A tryptophan, with its broad indole ring, stands out on one strand of this bacterial target, a virulence factor domain-containing protein. A second tryptophan lies two places along, with further strands, helices and loops nearby. The binder is a nanobody, numbered sequentially along its chain and not by an antibody scheme. Every structure and change in binding described here is a computational prediction, not an experimental observation.

Target sequence: MQEFLARISQRRAASRSGRLRGSGILTRYQILYWKTVPAQVKVFPESGRPLTRLMPDRFQAEIDRMAMEQGLAGTDDYLNQWQWTAKLERSGNPAQVLEALIQELEAEWNSRSSE

Starting nanobody: QVQLVESGGGLVQAGGSLRLSCAASGNISDALAYGWYRQTPGSQRELVATILGIGEFRAGNTNYVDSVKGRFTISGDNAKNTVYLQMSSLKPEDTAVYYCNLYDAGYGGRSGQNYWGQGTQVTVSS

Predicted complex (target, then binder):
Amino acid sequence: MQEFLARISQRRAASRSGRLRGSGILTRYQILYWKTVPAQVKVFPESGRPLTRLMPDRFQAEIDRMAMEQGLAGTDDYLNQWQWTAKLERSGNPAQVLEALIQELEAEWNSRSSE
Amino acid sequence: QVQLVESGGGLVQAGGSLRLSCAASGNISDALAYGWYRQTPGSQRELVATILGIGEFRAGNTNYVDSVKGRFTISGDNAKNTVYLQMSSLKPEDTAVYYCNLYDAGYGGRSGQNYWGQGTQVTVSS
Repeated sequence: MQEFLARISQRRAASRSGRLRGSGILTRYQILYWKTVPAQVKVFPESGRPLTRLMPDRFQAEIDRMAMEQGLAGTDDYLNQWQWTAKLERSGNPAQVLEALIQELEAEWNSRSSE
Repeated sequence: QVQLVESGGGLVQAGGSLRLSCAASGNISDALAYGWYRQTPGSQRELVATILGIGEFRAGNTNYVDSVKGRFTISGDNAKNTVYLQMSSLKPEDTAVYYCNLYDAGYGGRSGQNYWGQGTQVTVSS
């Protein structure tokens, strides 16, 4: 499980840390996971408050299912499974980065589920 | 520094209702989640409910211990930095000291941090 999360973060970090040539716009971001399930994306504009966006509801449903199956619901261990990635950078303005991350995380999750 | 202040506890008849409040202040910009815990003498503190809130409380990201599902509801008010626990159909076994918790999630493999309020007593009479 942790190896899977590390592979996802590593691949996504490398891909998402690329810089658009000529634009110079980089947006910092973090992804919130519960174990290996992505739950939220946070992006950091150059000024102002961070922007957050929840993954679609089926991701929280999967977290709930896993927590129940693993006996974690209503325990401190459930809370301890929440973890942010390190702050990463990606080319694009905050809105573009936010939307792209949501779409990519969804696609990767769908690919993982069809396996 | 984070400060959490609980209120709303008291004595209530079985079948009754109470609403607990937890007001957060201080350096809370990195807060991930709030939780309500409870503890009886001689036992470890147990999680009752959690709600995700990264500076804002978002609908749908709650979790409950099985014994309170359908009876308790956790919610938040972003403008007031306050989390609530609406308790309905109270039973004598719900008698406990209730604690508010704020959790700053870790990152990069680092552990998160917990902050605690002082607690508020809930007593449910039979």

## Trial 1: D30N+Y107V

The binder's D30 lies in CDR1 and its Y107 in CDR3. Neither has known partners, because the starting design cannot be placed reliably on the target. The D30N+Y107V variant probably binds far more strongly, and becomes the running best.

N30 hydrogen-bonds to the target's K42, and both N30 and V107 rest against the target's W84. A neutral amide and a compact hydrophobic group may suit the ring better than a charge and a bulky phenol, though their contributions cannot be separated.

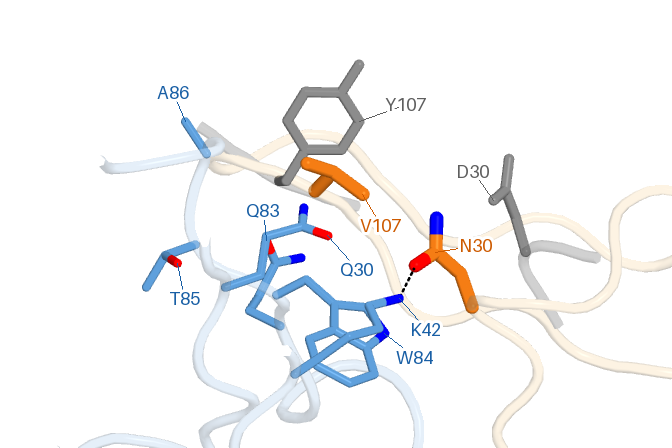
Y107V and D30N near the target's K42 and W84, with old side chains gray, new ones orange and target residues blue. Dashes in these pictures mark polar contacts in a single prediction; a bond that most other predictions lack is treated as absent in the text.

## Trial 2: L32V

The binder's L32, in CDR1, leans on the target's W82. With L32V, the binder is expected to bind much more tightly, and the mutation is kept.

Valine retains W82 and also meets the target's L32, while the binder's N30 gains a backbone hydrogen bond to W84. The shorter, branched side chain probably lets CDR1 settle closer to this hydrophobic patch.

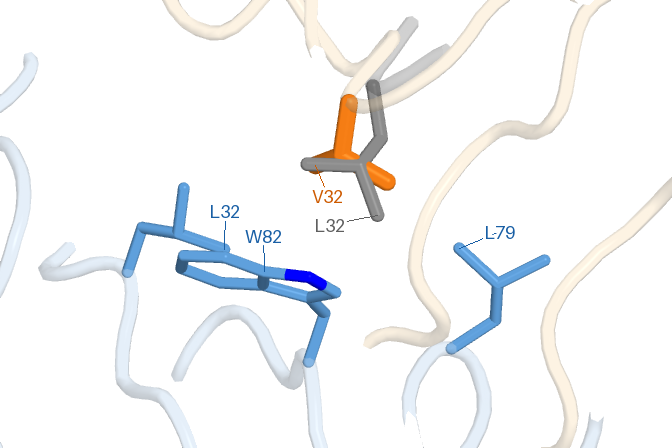
L32V beside the target's L32, L79 and W82.

## Trial 3: V32L+R110E

The binder's V32 touches the target's L32 and W82, and R110 in CDR3 makes a backbone hydrogen bond to the target's Q83. V32L+R110E appears highly detrimental to predicted binding and is discarded.

Both new residues keep those partners, so the contacts do not explain the loss. Undoing the previous mutation is a likely cause, although the charge reversal may contribute.

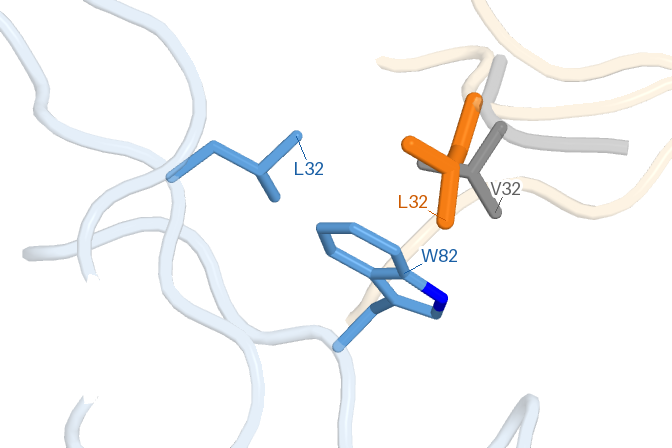
V32L with the target's L32 and W82.

## Trial 4: E56G

The binder's E56, in CDR2, has no lasting contact with the target. In the model, the E56G variant performs on par with the running best, so glutamate stays.

Glycine finds no partner either, and this side chain seems to matter little in the present pose.

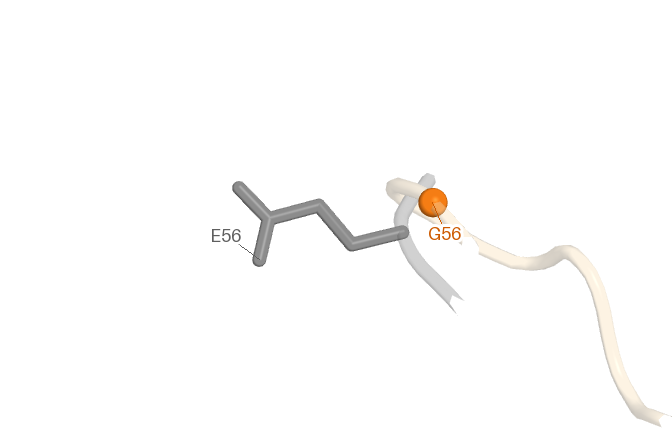
E56G, with no target residue close enough to draw.

## Trial 5: G55A

The binder's G55, also in CDR2, only grazes the target's Q40. Relative to the running best, G55A probably binds about the same, and it is not adopted.

The added methyl group reaches the target's L54, a hydrophobic contact perhaps too small to matter alone.

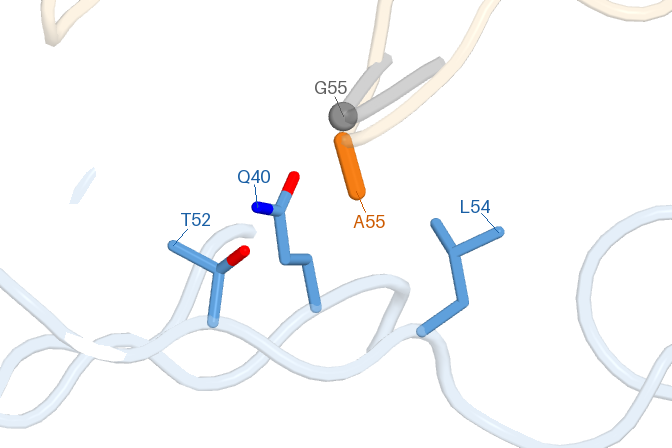
G55A near the target's Q40, T52 and L54.

## Trial 6: V32F+V107T

The binder's V32 sits against the target's L32 and W82, and its V107 against W84. The modelled interface after V32F+V107T is much less stable, and both valines stay.

F32 keeps its partners and adds a backbone hydrogen bond to the target's Q40, while T107 still touches W84 and bonds to its backbone. The pose shifts, however. The binder's E56 gains a salt bridge with the target's R53, but its I54 leaves Q40 and W82, and its G108 loses a backbone bond with W84. An oversized phenylalanine could be displacing the loops, though threonine may share the blame.

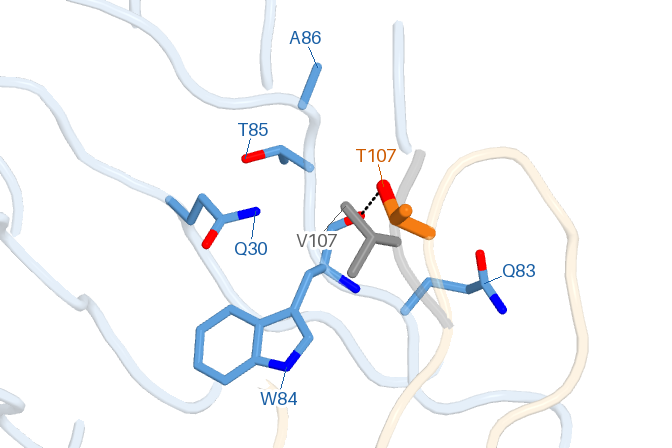
V107T beside the target's Q83, W84 and T85.

## Trial 7: Y103K+A105G+G108N+R110L

These mutations all fall in CDR3. Y103 touches the target's L79 and hydrogen-bonds to its N80, A105 meets W82, and G108 and R110 make backbone bonds to W84 and Q83, respectively. The variant probably binds about as strongly as the running best, which is unchanged.

K103 keeps both partners, while G105 only brushes the tryptophans. N108 and L110 preserve the backbone bonds, and N108 also reaches the target's A86. Among other gains, the binder's G106 pairs with the backbone of W82. Main-chain bonding can survive side-chain replacement, which may explain the tolerance, although gains and losses could also cancel.

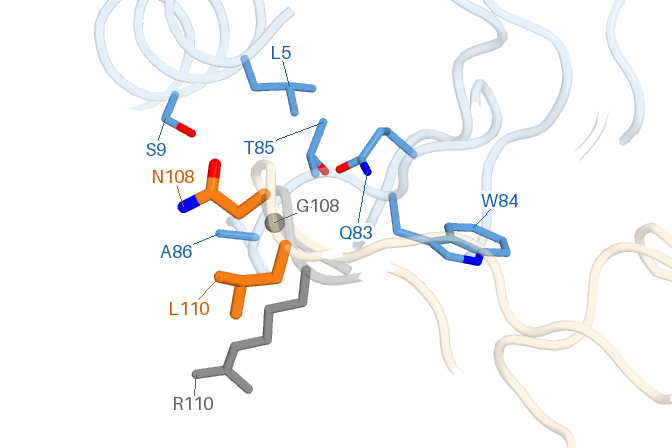
G108N and R110L near the target's L5, Q83, W84 and A86.

## Trial 8: I54L+Y103H

The binder's I54, in CDR2, contacts the target's L32, Q40 and W82, while its Y103 engages L79 and N80. With I54L+Y103H, the binder is expected to bind just as tightly, and the pair is set aside.

Leucine keeps the target's L32 and W82, reaches the target's L54 and makes a backbone bond to Q40. Histidine stays against L79 and bonds to its backbone instead of to N80. These look like even exchanges between similar side chains.

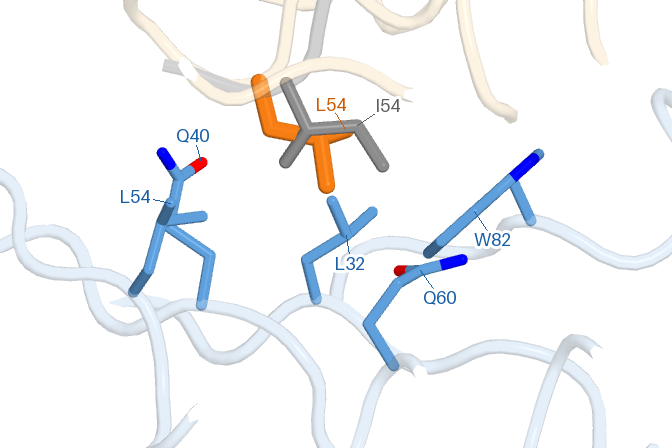
I54L among the target's L32, Q40, L54 and W82.

## Trial 9: I28L+G55A+Y103H+R110G

The binder's I28, in CDR1, has no regular partner. Its G55 skims the target's Q40, Y103 engages L79 and N80, and R110 makes a backbone bond to Q83. The combination appears beneficial to predicted binding, and all four mutations are carried forward.

L28 remains out of contact, A55 meets the target's L54, H103 touches L79 and bonds to its backbone, and G110 keeps the bond to Q83. Elsewhere, the binder's framework Y37 hydrogen-bonds to the target's D76, and its L52 meets W82. G55A alone and Y103H with I54L were neutral, so the gain may come from the other mutations or from the combination.

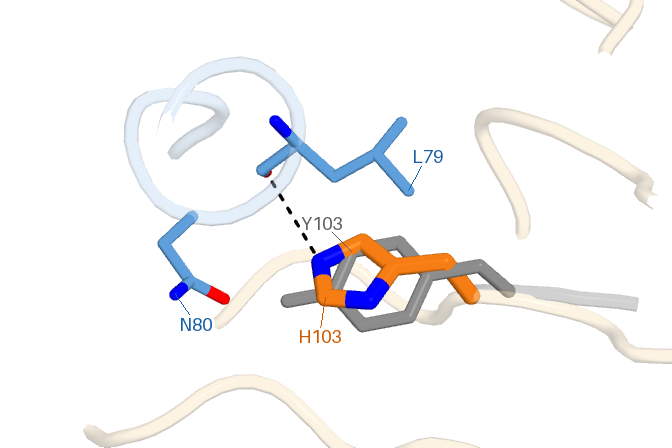
Y103H beside the target's L79 and N80.

## Trial 10: A55N+R58S

In CDR2, A55 and R58 both lie against the target's L54, and R58 forms a salt bridge with the target's D57. The A55N+R58S variant performs worse than the running best in the model, and is dropped.

N55 makes only glancing contact with the target's K42 and T52, and S58 scarcely reaches L54. Losing both the hydrophobic contact and the salt bridge is a plausible cause, but neither mutation is isolated.

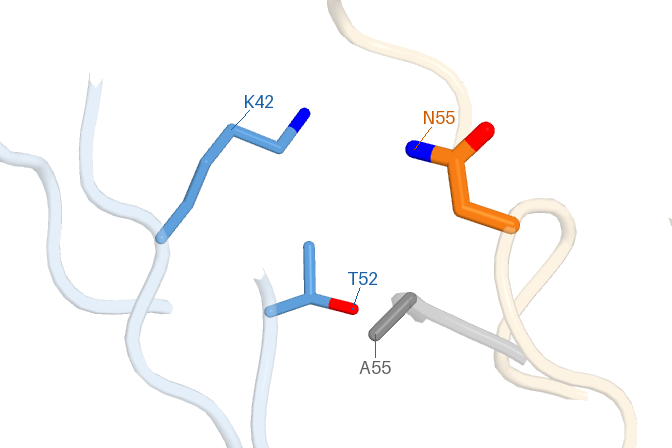
A55N near the target's K42 and T52, with the old binder laid onto the new pose.

## Trial 11: A55Q

Here the binder's A55, resting on the target's L54, changes alone. Relative to the running best, A55Q probably binds the same, so alanine remains.

Glutamine touches the target's Q40, T52 and L54, and hydrogen-bonds to Q40 and the L54 backbone. Meanwhile, the binder's R58 loses its salt bridge with D57. That loss, or the cost of stripping water from an amide, may offset the new bonds.

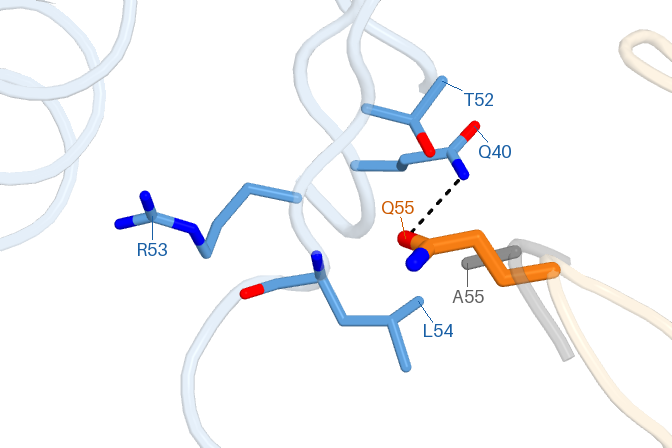
A55Q among the target's Q40, T52, R53 and L54.

## Trial 12: V32A

The binder's V32 lies against the target's L32 and W82. After V32A, the interface is predicted to be far less stable, and valine is retained.

Alanine touches the same residues, but the pose moves. The binder's N30 leaves W84, its Y37 loses D76 and its I54 loses the target's L32, while its N61 picks up the target's L54. Since leucine also fares poorly, position 32 seems to need a close fit in size, with alanine too small to brace the loop.

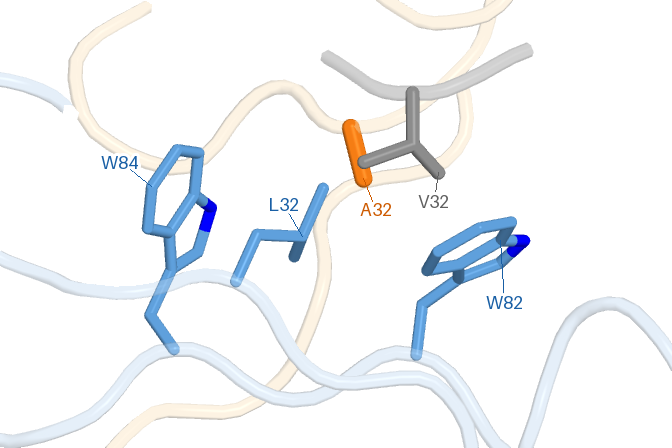
V32A with the target's L32, W82 and W84.

## Trial 13: G106H

The binder's G106, in CDR3, forms a backbone-to-backbone hydrogen bond with the target's W84. The G106H variant probably binds much less strongly and is discarded.

That bond survives, and the binder's N30 recovers a hydrogen bond to K42 that had lapsed, but its G109 loses a backbone bond to the target's Q2. These changes hardly explain so large a loss. The loop may need glycine's flexibility or small size here.

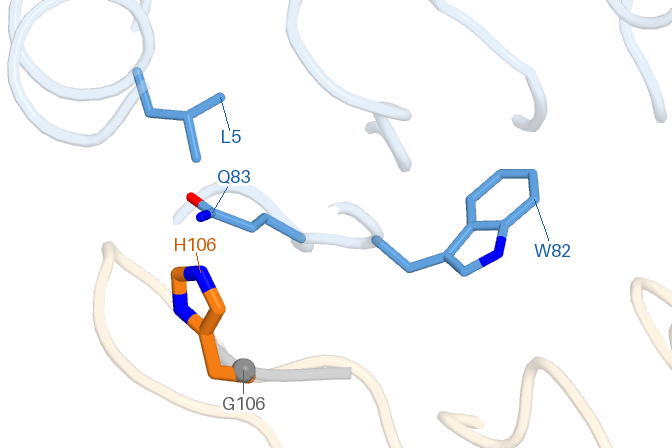
G106H near the target's L5, W82 and Q83.

## Trial 14: L52V

The binder's L52, in CDR2, touches the target's W82. With L52V, the binder is expected to bind less tightly, so leucine stays.

Valine still meets W82 and adds the target's Y78. Despite the extra partner, its shorter reach may cover the indole less well.

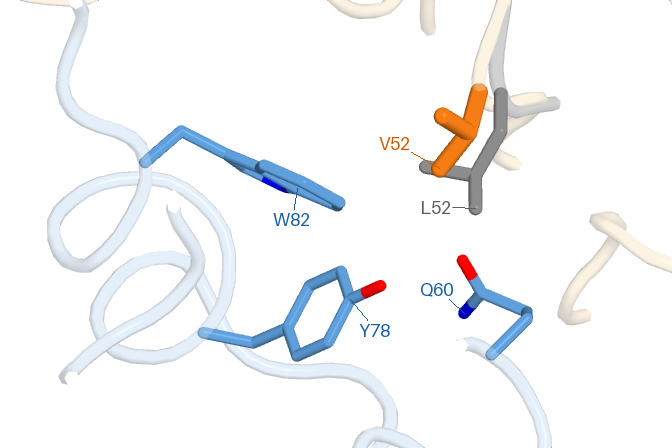
L52V near the target's Q60, Y78 and W82.

## Trial 15: D104K

The binder's D104, in CDR3, makes no persistent contact with the target. D104K appears beneficial to predicted binding and is adopted.

Lysine has no steady partner either. Elsewhere, the binder's N30 hydrogen-bonds to the target's K42, and its E56 meets K42 and makes a backbone bond to Q40. The binder's S29 loses its backbone bond to K42, and its I54 leaves the target's L32 and Q40. The benefit is presumably indirect, through loop shape or longer-range electrostatics.

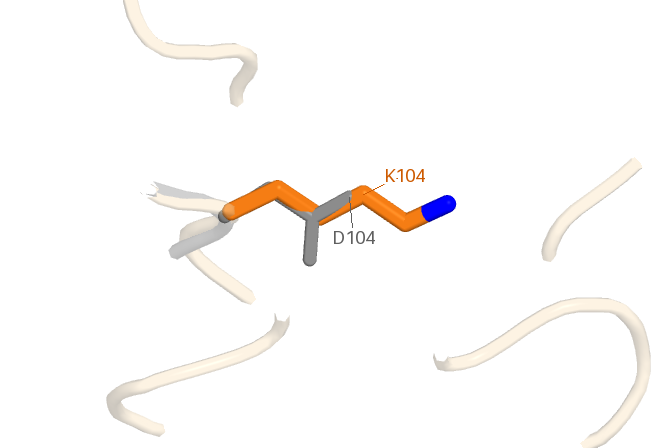
D104K, with no target residue close enough to draw.

## What the target favors

The best design carries I28L+D30N+L32V+G55A+Y103H+D104K+Y107V+R110G. It has a confidently modelled interface and is predicted to bind far better than the start.

Final nanobody: QVQLVESGGGLVQAGGSLRLSCAASGNLSNAVAYGWYRQTPGSQRELVATILGIAEFRAGNTNYVDSVKGRFTISGDNAKNTVYLQMSSLKPEDTAVYYCNLHKAGVGGGSGQNYWGQGTQVTVSS

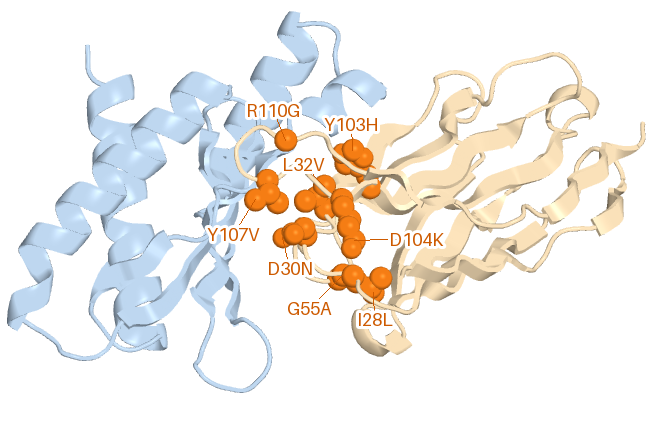
The final complex, with the target pale blue, the binder pale orange and side chains that differ from the start as orange spheres.

The predictions favor well-fitted hydrophobic cover for the target's W82, W84 and L32. Binder position 32 is central, and valine suits it best among the residues tried. L52, F57 and A105 surround W82, with leucine preferred to valine at 52. N30 offers a neutral amide that lies against W84 and bonds to K42.

The predictions also favor a glycine-rich CDR3, in which G106 and G108 pair with the backbone of the target's W84, and G109 and G110 bond to Q83. Of these, 106 appears to need glycine, while 108 and 110 seem more permissive. Lysine is preferred to aspartate at 104. Around the rim, the binder's H103 meets L79, Y37 bonds to D76, N61 bonds to D64, and E56 forms a salt bridge with K42. Position 55 accepts glycine, alanine or glutamine.

The changes to avoid, on these predictions, are a larger or smaller residue at binder position 32, bulk at 106, a shorter side chain at 52, and the A55N+R58S pair. Extra contacts are not enough if they disturb the fit around the target's tryptophans.